Tuning an antibody interface against a HipA subdomain

The target is a HipA N-terminal subdomain 1 domain-containing protein from Alphaproteobacteria.

Target sequence: MHRRELLTTTANPDARHDYLVELSGEPAPGTRLTLRYVPDRLIAKPDGFAAYLASAPTDGTLEGLALSTLDDVNNELVPRWAEVTAERSSPVPHRVLVEDRQPNWDNPHLFSRMKRI

Starting antibody Fv, with heavy (HC) and light (LC) chains each numbered sequentially: VH: EVQLQESGPSLVKPSQTLSLTCSVTGDSISDNRWSWIRKFPGNKLEYMGYIFVAGYTLYHPSLKSRISITRDTSKNQYYLQLNSVTTEDTATYYCASYYDGVWGAGTTVTVSS VL: DIVLTQSPATLSVTPGDSVSLSCRASQSVSDYLHWYQQKSHESPRLLIKYTNELASGIPSRFSGSGSGTDFTLSINSVETEDFGMYFCQQNYRILNTFGGGTKLEIK

The two are predicted to dock like this:
């Protein structure tokens, strides 16, 4: 099974509301990856996301990991908005943040209430 | 083993609605992503759209105003409806399982007066 | 849209020849490039998924290679049942696209 296919989904229980989902983990020792998204019709299954992280390639850049994760999330979850943050402490503190949204969606009130770094 | 079979009319008049059925065996249509694809004369292939788990649909932008993909999970069937057809919609129409890459045999539809 | 350009449009060969079919993408598709075969009067059959992964039941004379924008389907020692159309397809973006096809025909 190809890595992107591990991102299994189920129906969003209530597509009328915008709400934030956050899932995180360590795809490799010393690397942390955090997904935040606002669901449209689909939500990620947590055990699928765990399997997806465990299958992460070990030989790429942190930028590549963050960007490919965002692409995979967009293909499988089709969210209204998604953000991927990838972090590593060594050899220097290194953080990559990428985001994307559906062109016709915005929610400034939700964004103003989100915790930022 | 997943198998797909298209059915529907082979001739449709311009301005009418093309309606096709895909019958699926060997898998539940609620568990996969299912697509409609067409092959024009001259061998050009086009993804028309998908139906996902939970019934979410996504359509090719050029077809969005005319296309509808629906399903009936009790019959294990999903459907294509293409409104306001023209002779440029003449093609062989295929249903396919997205993740397995398995296609039906195809059904040729001619749009002609 | 991601445009896939296949070359050559037609390839005429004798059984036993080894051949390579090209697919080029207008932008990177990572490894999300797949190959289908369609013989006359048959449905398309998946040959290669994710650039180089042989689909179930496909003979090992078929192989795939490449990455990003440049991809190759190779057939080592073409057999008579291999003649037909070959298409590449990308699913890197949610709007999937196909190449224009390469016809493999007997010389």
């Amino acid at each position: 099974m190809h890595r992107r296919e591990l991102l299994t989904t189920t129906a969003n229980p209530d597509a009328r509301h915008d709400y934030l989902v956050e899932l995180s983990g360590e795809p490799a020792p010393g690397t942390r990856l955090t997904l935040r998204y606002v669901p449209d019709r689909l939500i990620a299954k947590p055990d699928g996301f765990a399997a997806y992280l465990a299958s992460a390639p070990t030989d790429g850049t942190l930028e590549g990991l963050a960007l490919s994760t965002l692409d995979d999330v967009n293909n499988e979850l089709v969210p209204r908005w998604a953000e991927v943050t990838a972090e590593r402490s060594s050899p220097v503190p290194h953080r990559v943040l990428v985001e994307d949204r559906q062109p016709n969606w915005d929610n400034p009130h939700l964004f103003s209430r989100m915790k930022r770094i | 083993e997943v198998q797909l079979q298209e059915s529907g009319p082979s001739l449709v008049k311009p301005s009418q609605t093309l309606s096709l059925t895909c019958s699926v065996t060997g898998d539940s249509i609620s568990d996969n992503r299912w697509s409609w694809i067409r092959k024009f004369p001259g061998n050009k292939l086009e993804y028309m759209g998908y139906i996902f788990v939970a019934g979410y649909t996504l359509y090719h932008p050029s077809l969005k105003s005319r296309i509808s993909i629906t399903r009936d999970t009790s019959k294990n069937q999903y459907y294509l409806q293409l409104n306001s057809v023209t002779t440029e919609d003449t093609a062989t129409y295929y249903c396919a399982s997205y993740y397995d890459g398995v296609w039906g045999a195809g059904t040729t539809v001619t749009v002609s007066s | 849209d991601i445009v896939l350009t296949q070359s050559p449009a037609t390839l005429s060969v004798t059984p036993g020849d080894s051949v390579s079919l090209s697919c080029r993408a207008s932008q990177s598709v990572s490894d999300y490039l797949h190959w289908y075969q369609q013989k006359s009067h048959e449905s398309p059959r998946l040959l290669i998924k994710y650039t180089n992964e042989l689909a179930s039941g496909i003979p090992s004379r078929f192989s795939g290679s490449g990455s990003g924008t440049d991809f190759t389907l190779s057939i080592n020692s073409v057999e008579t049942e291999d003649f037909g159309m070959y298409f590449c397809q990308q699913n890197y973006r949610i709007l999937n696209t196909f190449g224009g096809g390469t016809k493999l025909e007997i010389k």

All structures and effects on binding described here are computed predictions, not laboratory measurements.

The first step combines HC Y98→W and LC N91→A. HC Y98 grazes target R4, while LC N91 hydrogen-bonds to it through both backbone and side chain. Predicted binding worsens sharply. The complex cannot be modelled reliably, so we cannot separate the effect of added bulk from that of a lost polar group.

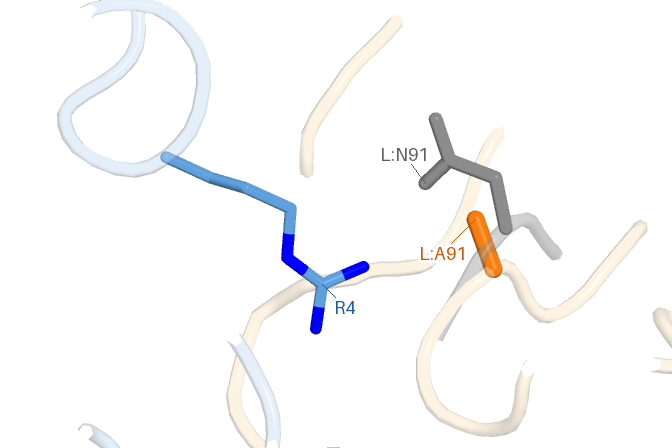
LC N91→A near target R4, with the old side chain gray, the new one orange and target residues blue. These views use one predicted model apiece and draw its polar contacts as dashes; the text follows the consensus of the predictions, so the two can differ.

Next come HC V53→S, A54→V and Y56→M. HC V53 brushes target T9 and L42, HC A54 rests on target A11, and HC Y56 lies against target R41 and V78. Together the changes improve predicted binding, and the variant becomes the working design. HC S53 makes no stable contact, HC M56 keeps the tyrosine's partners, and HC V54 reaches target L42 as well as A11. Fuller coverage of this largely nonpolar patch may explain the gain, though no single change can be credited.

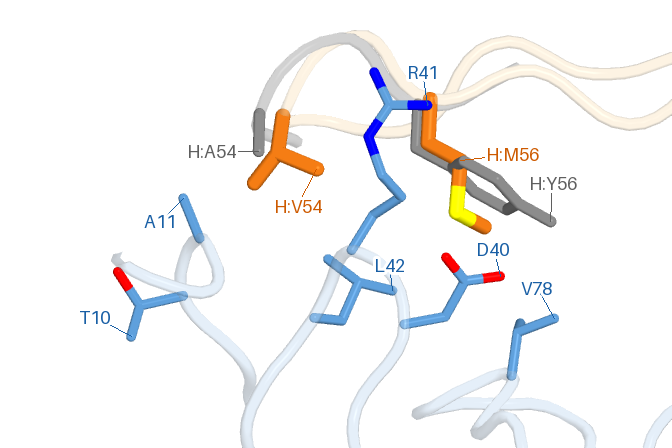
HC Y56→M and A54→V with target A11, R41, L42 and V78.

LC Y32→V replaces a tyrosine that leans on target H2 and R4 and hydrogen-bonds to target D72. The predicted result is strongly unfavorable, and no dependable binding arrangement emerges. Valine, short and nonpolar, probably offers little to these polar neighbors.

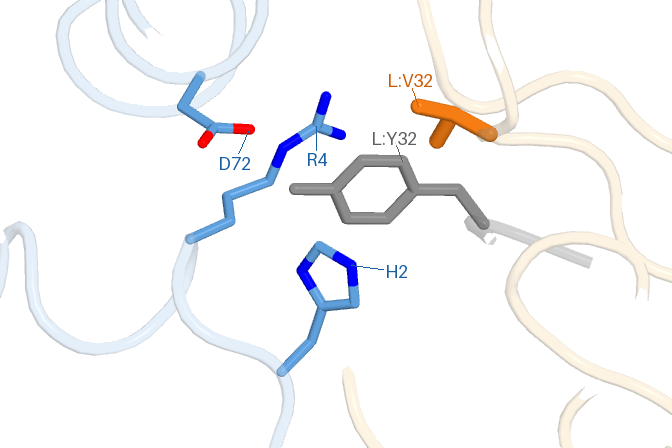
LC Y32→V with target H2, R4 and D72.

Now LC Y32→N replaces the same tyrosine, alongside HC Y98→F at the fringe of target R4. The variant is predicted to bind about as tightly as the working design, which stays unchanged. HC F98 still grazes target R4, and LC N32 trades the tyrosine's contacts for a hydrogen bond to that arginine. This suggests that a polar group can stand in for the ring, at least in this pairing.

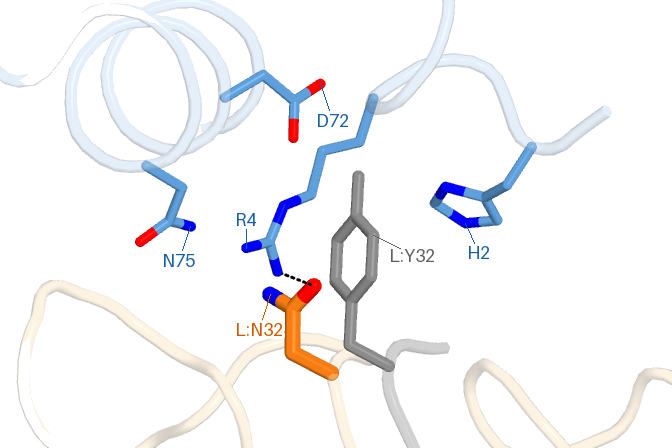
LC Y32→N with target H2, R4, D72 and N75.

The next step pairs HC Y99→F with LC I94→V. HC Y99 rests against target E5 and hydrogen-bonds to E76, while LC I94 holds target N75 through packing and a backbone hydrogen bond. Modelled binding is roughly on par with the working design, and neither change is kept. HC F99 retains the packing against target E5, but LC V94 only skims target N75, and HC R33 loses its bond to that residue's backbone. The tyrosine hydroxyl appears dispensable here.

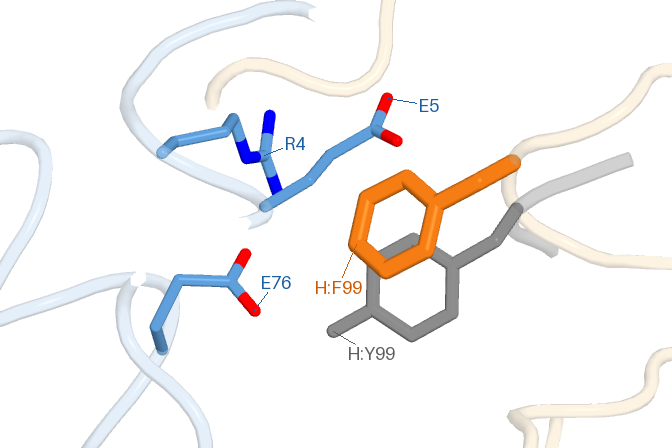
HC Y99→F with target R4, E5 and E76.

Consider LC Y92→N and R93→K. LC Y92 packs against and hydrogen-bonds to target D71, and its backbone bonds to target N75. LC R93 forms a salt bridge with target D71. Predicted affinity rises, and both changes enter the working design. LC N92 keeps the backbone bond and LC K93 keeps the salt bridge. With no new contact appearing, the source of the gain is unclear.

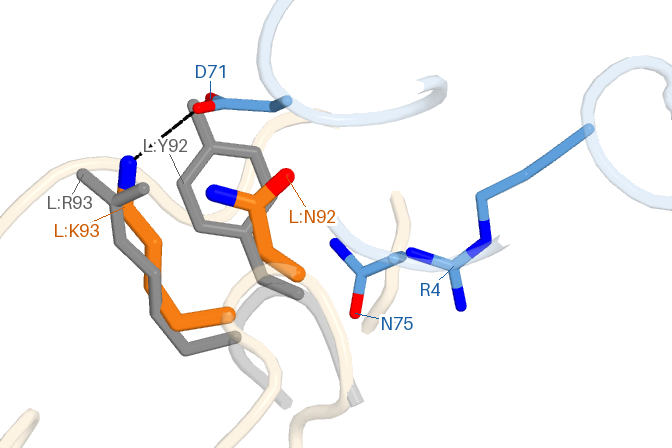
LC Y92→N and R93→K with target R4, D71 and N75.

LC Y50→N alters a residue that lies against target H2 and hydrogen-bonds to target E5. Predicted binding worsens. Asparagine still touches target H2 but seems too short to reach E5. A new salt bridge from LC K49 to target E5 evidently does not compensate, and LC I94 loses its backbone bond to target N75.

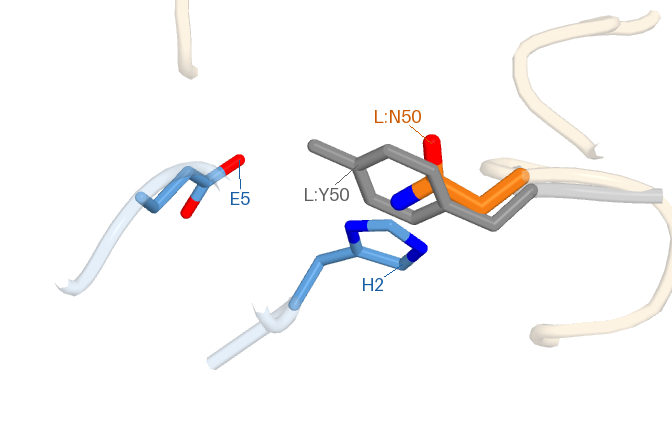
LC Y50→N with target H2 and E5.

LC Y50→E replaces that same link to target H2 and E5. This change impairs predicted binding too. The glutamate touches target H2 but makes no bond to E5, and LC D31 loses its hydrogen bond to target H2. Charge repulsion may contribute, but the loss shared with asparagine is the tyrosine's ring and reach.

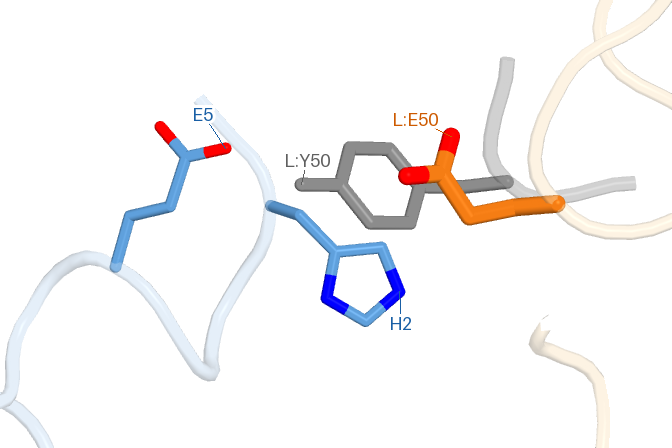
LC Y50→E with target H2 and E5.

We turn to HC V54→I with LC N91→G. The valine covers target A11 and L42, and the asparagine bonds to target R4. The prediction is unfavorable. HC I54 adds contact with target R41, but LC G91 keeps only the backbone bond. LC N92 now bonds to target R4, and both it and LC I94 lose their backbone bonds to target N75. Glycine may loosen this loop, although its effect is not isolated.

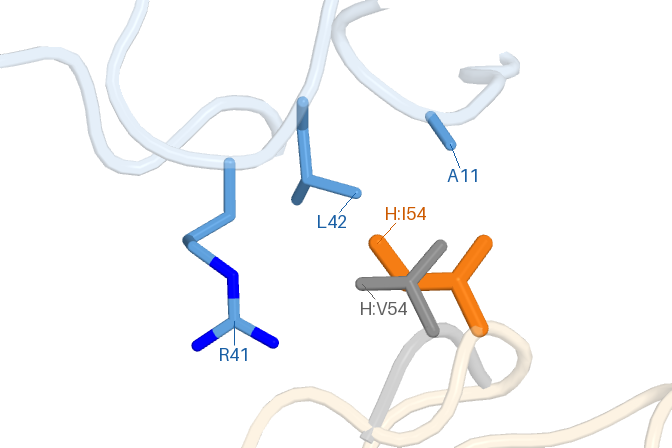
HC V54→I with target A11, R41 and L42.

HC V54→Y changes the valine against target A11 and L42 on its own. The variant is expected to bind less tightly than the working design. The tyrosine lies on target T10 and A11 and leaves L42, suggesting that a large ring fits poorly where valine sits.

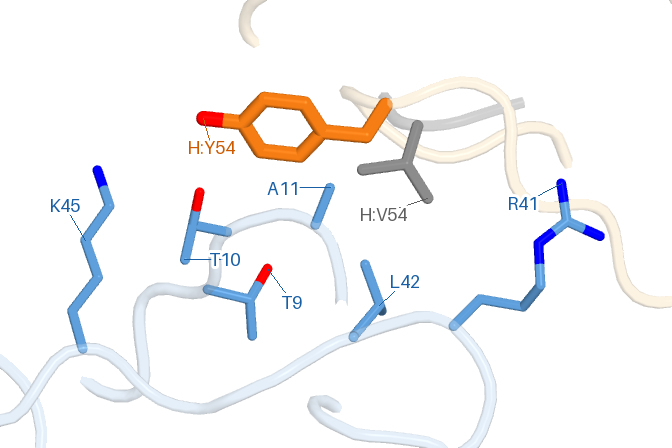
HC V54→Y with target T10, A11 and L42.

Next, HC V54→D at the same patch accompanies HC R33→K. The arginine forms a salt bridge with target E76 and a hydrogen bond to the backbone of target N75. Modelled binding is likely far looser than in the working design. HC K33 preserves both interactions, whereas HC D54 touches target L42 but loses A11. LC I94 also loses its backbone bond to target N75. Suspicion falls on the aspartate, since placing a charge against nonpolar surface is costly.

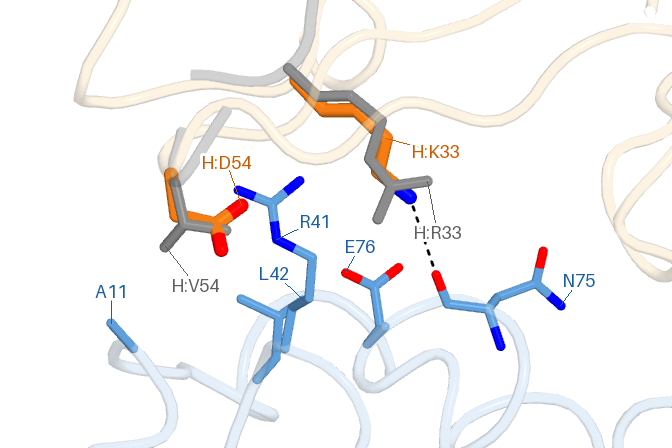
HC V54→D and R33→K with target A11, L42, N75 and E76.

The following step combines HC M56→L, LC N91→S and LC K93→L. HC M56 spans target D40, R41 and V78, LC N91 bonds to target R4, and LC K93 pairs with target D71. Predicted affinity falls steeply. HC L56 loses target D40, LC S91 keeps only its backbone bond, and LC L93 merely brushes target N75. The missing salt bridge is a plausible cause, but any of these changes could contribute.

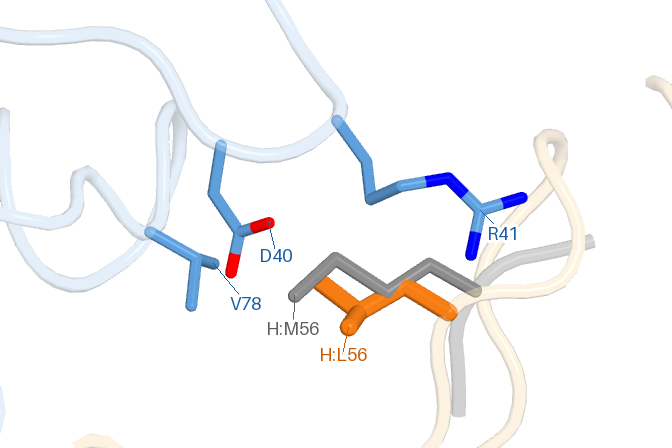
HC M56→L with target D40, R41 and V78.

Now take HC F52→D, G55→S and M56→R. HC F52 covers target L42 and V78, HC G55 just reaches target R41, and HC M56 spans target D40, R41 and V78. Predicted binding worsens greatly. HC S55 gains a backbone bond to target R41, and HC R56 a salt bridge with target D40. However, HC D52 hardly meets target L42, and HC R33 loses its salt bridge with target E76. The new polar links apparently cannot repay these losses, including the phenylalanine's hydrophobic cover.

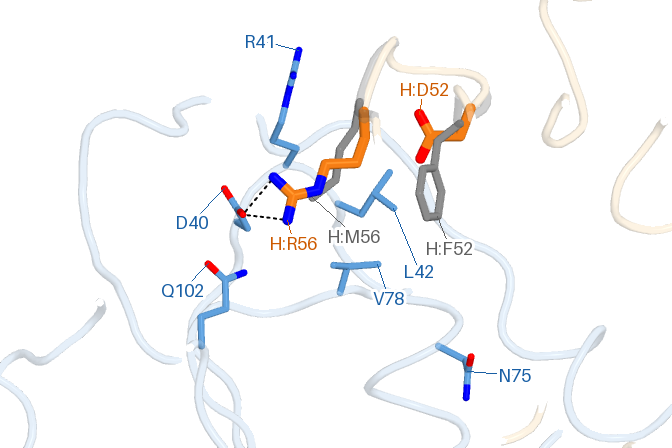
HC M56→R and F52→D with target D40, R41, L42 and V78.

HC Y98→D replaces a tyrosine that, in the working design, hydrogen-bonds to target R4. The change impairs predicted binding. Despite its complementary charge, aspartate finds no lasting partner, and the hydrogen bonds from LC D31 to target H2 and LC Y50 to target E5 disappear. Since phenylalanine was tolerated in an earlier pairing, a ring of this size may help support the surrounding interface.

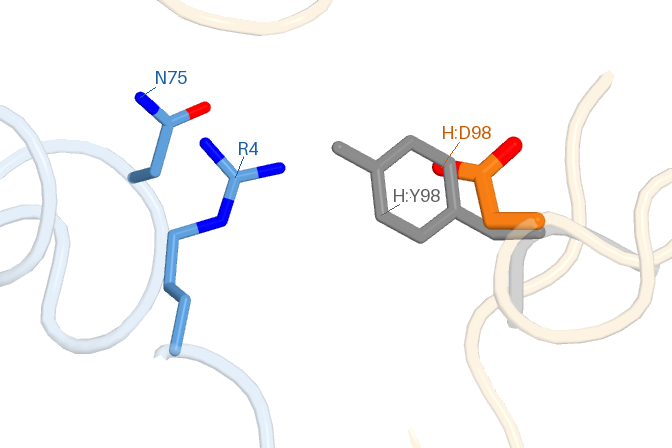
HC Y98→D with target R4 and N75.

HC N32→K concerns a residue with no consistent target contact. The prediction is favorable, and the change joins the working design. Lysine makes no stable contact either. HC Y99 gains a hydrogen bond to target R4, while LC N91 loses its side-chain bond to R4 and LC I94 its backbone bond to target N75. The effect may be indirect, as these contacts do not clearly explain it.

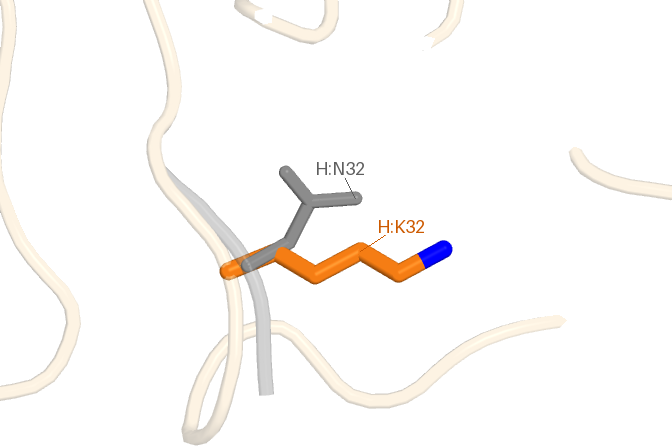
HC N32→K, with no target residue near enough to draw.

HC L58→I reshapes a side chain resting on target V78. The variant is predicted to bind more tightly and becomes the working design. Isoleucine touches target V78 only lightly, so the contacts do not account for the improvement.

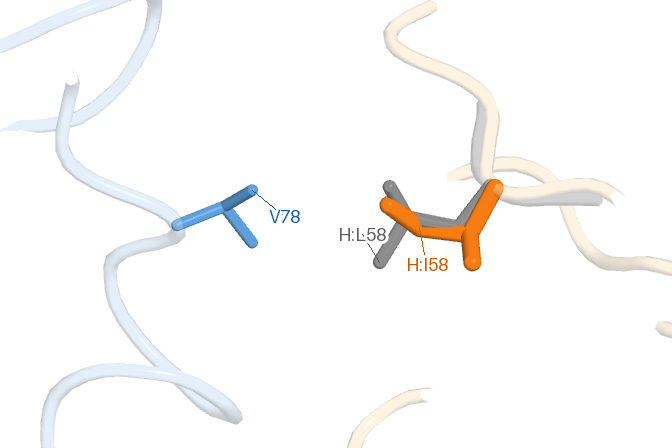
HC L58→I with target V78.

We next pair HC Y99→D with LC Y50→K. HC Y99 hydrogen-bonds to target R4 and E76 and packs against E5 and E76, while LC Y50 links target H2 and E5. Modelled binding is likely looser than in the working design. HC D99 gives up the tyrosine's contacts and puts a negative charge near target E5. LC K50 touches target H2 but, despite its positive charge, forms no bridge to E5. Repulsion and the loss of the rings probably both matter.

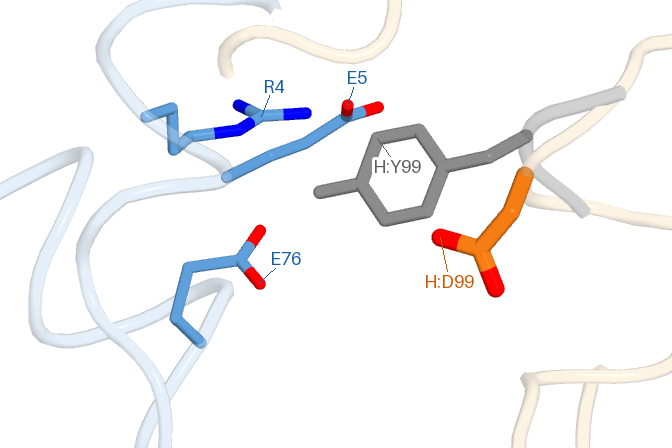
HC Y99→D with target R4, E5 and E76.

Consider HC F52→H, LC Y32→N and LC N92→D together. HC F52 covers target L42 and V78, LC Y32 engages target H2, R4 and D72, and LC N92 now bonds to target D71 as well as N75. A large amount of predicted affinity is lost. HC H52 bonds to target T9 and keeps L42 but leaves V78, LC N32 again bonds to target R4, and LC D92 sits near the like charge of target D71. Because LC Y32→N was tolerated in another pairing, lost hydrophobic cover and repulsion are the likelier causes.

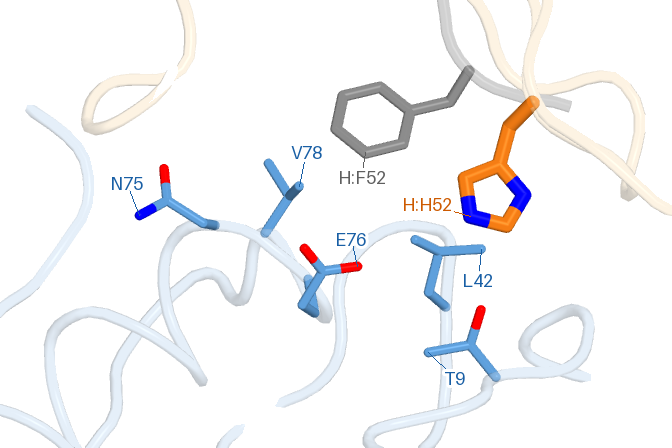
HC F52→H with target T9, L42 and V78.

The best design overall carries HC N32→K, V53→S, A54→V, Y56→M and L58→I, with LC Y92→N and R93→K. It is predicted to bind far better than the starting antibody, and its interface is modelled with confidence.

Final sequence: VH: EVQLQESGPSLVKPSQTLSLTCSVTGDSISDKRWSWIRKFPGNKLEYMGYIFSVGMTIYHPSLKSRISITRDTSKNQYYLQLNSVTTEDTATYYCASYYDGVWGAGTTVTVSS VL: DIVLTQSPATLSVTPGDSVSLSCRASQSVSDYLHWYQQKSHESPRLLIKYTNELASGIPSRFSGSGSGTDFTLSINSVETEDFGMYFCQQNNKILNTFGGGTKLEIK

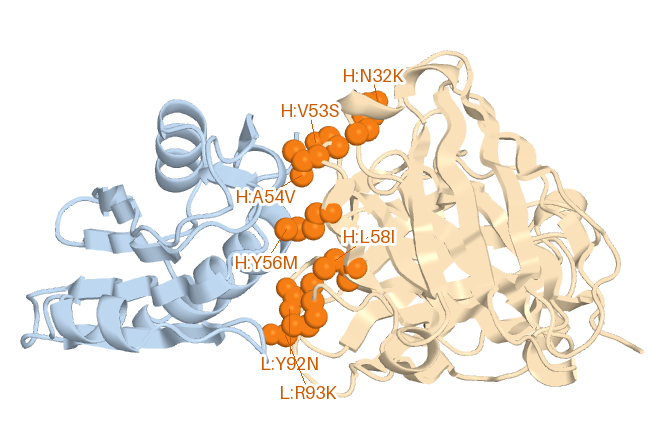
The whole final complex, with the target pale blue, the binder pale orange and side chains that differ from the start as orange spheres.

What does this target want from a binder? Over target A11, L42 and V78, the predictions favor hydrophobic side chains: phenylalanine at HC 52, compact valine at HC 54 and flexible methionine at HC 56. Around target H2, R4 and E5, they favor tyrosine at LC 50, aromatic rings at HC 98 and HC 99, and tyrosine or possibly asparagine at LC 32, with LC D31 bonding to target H2.

Along the target's acidic helix, the favored designs place positive charges at LC 93 and HC 33, facing target D71 and E76 respectively. They have neutral asparagine at LC 91 and LC 92, whose backbones bond to target R4 and N75, and LC I94 also rests against N75. HC K32 and I58 help in the predictions for reasons that remain unclear.

The predictions disfavor valine at LC 32, a bulky ring at HC 54 and aspartate at HC 98. With less certainty, because those changes came in combinations, they also argue against shrinking LC 91, removing the charge at LC 93, putting polar groups at HC 52 or HC 54, and placing acids beside target E5 or D71.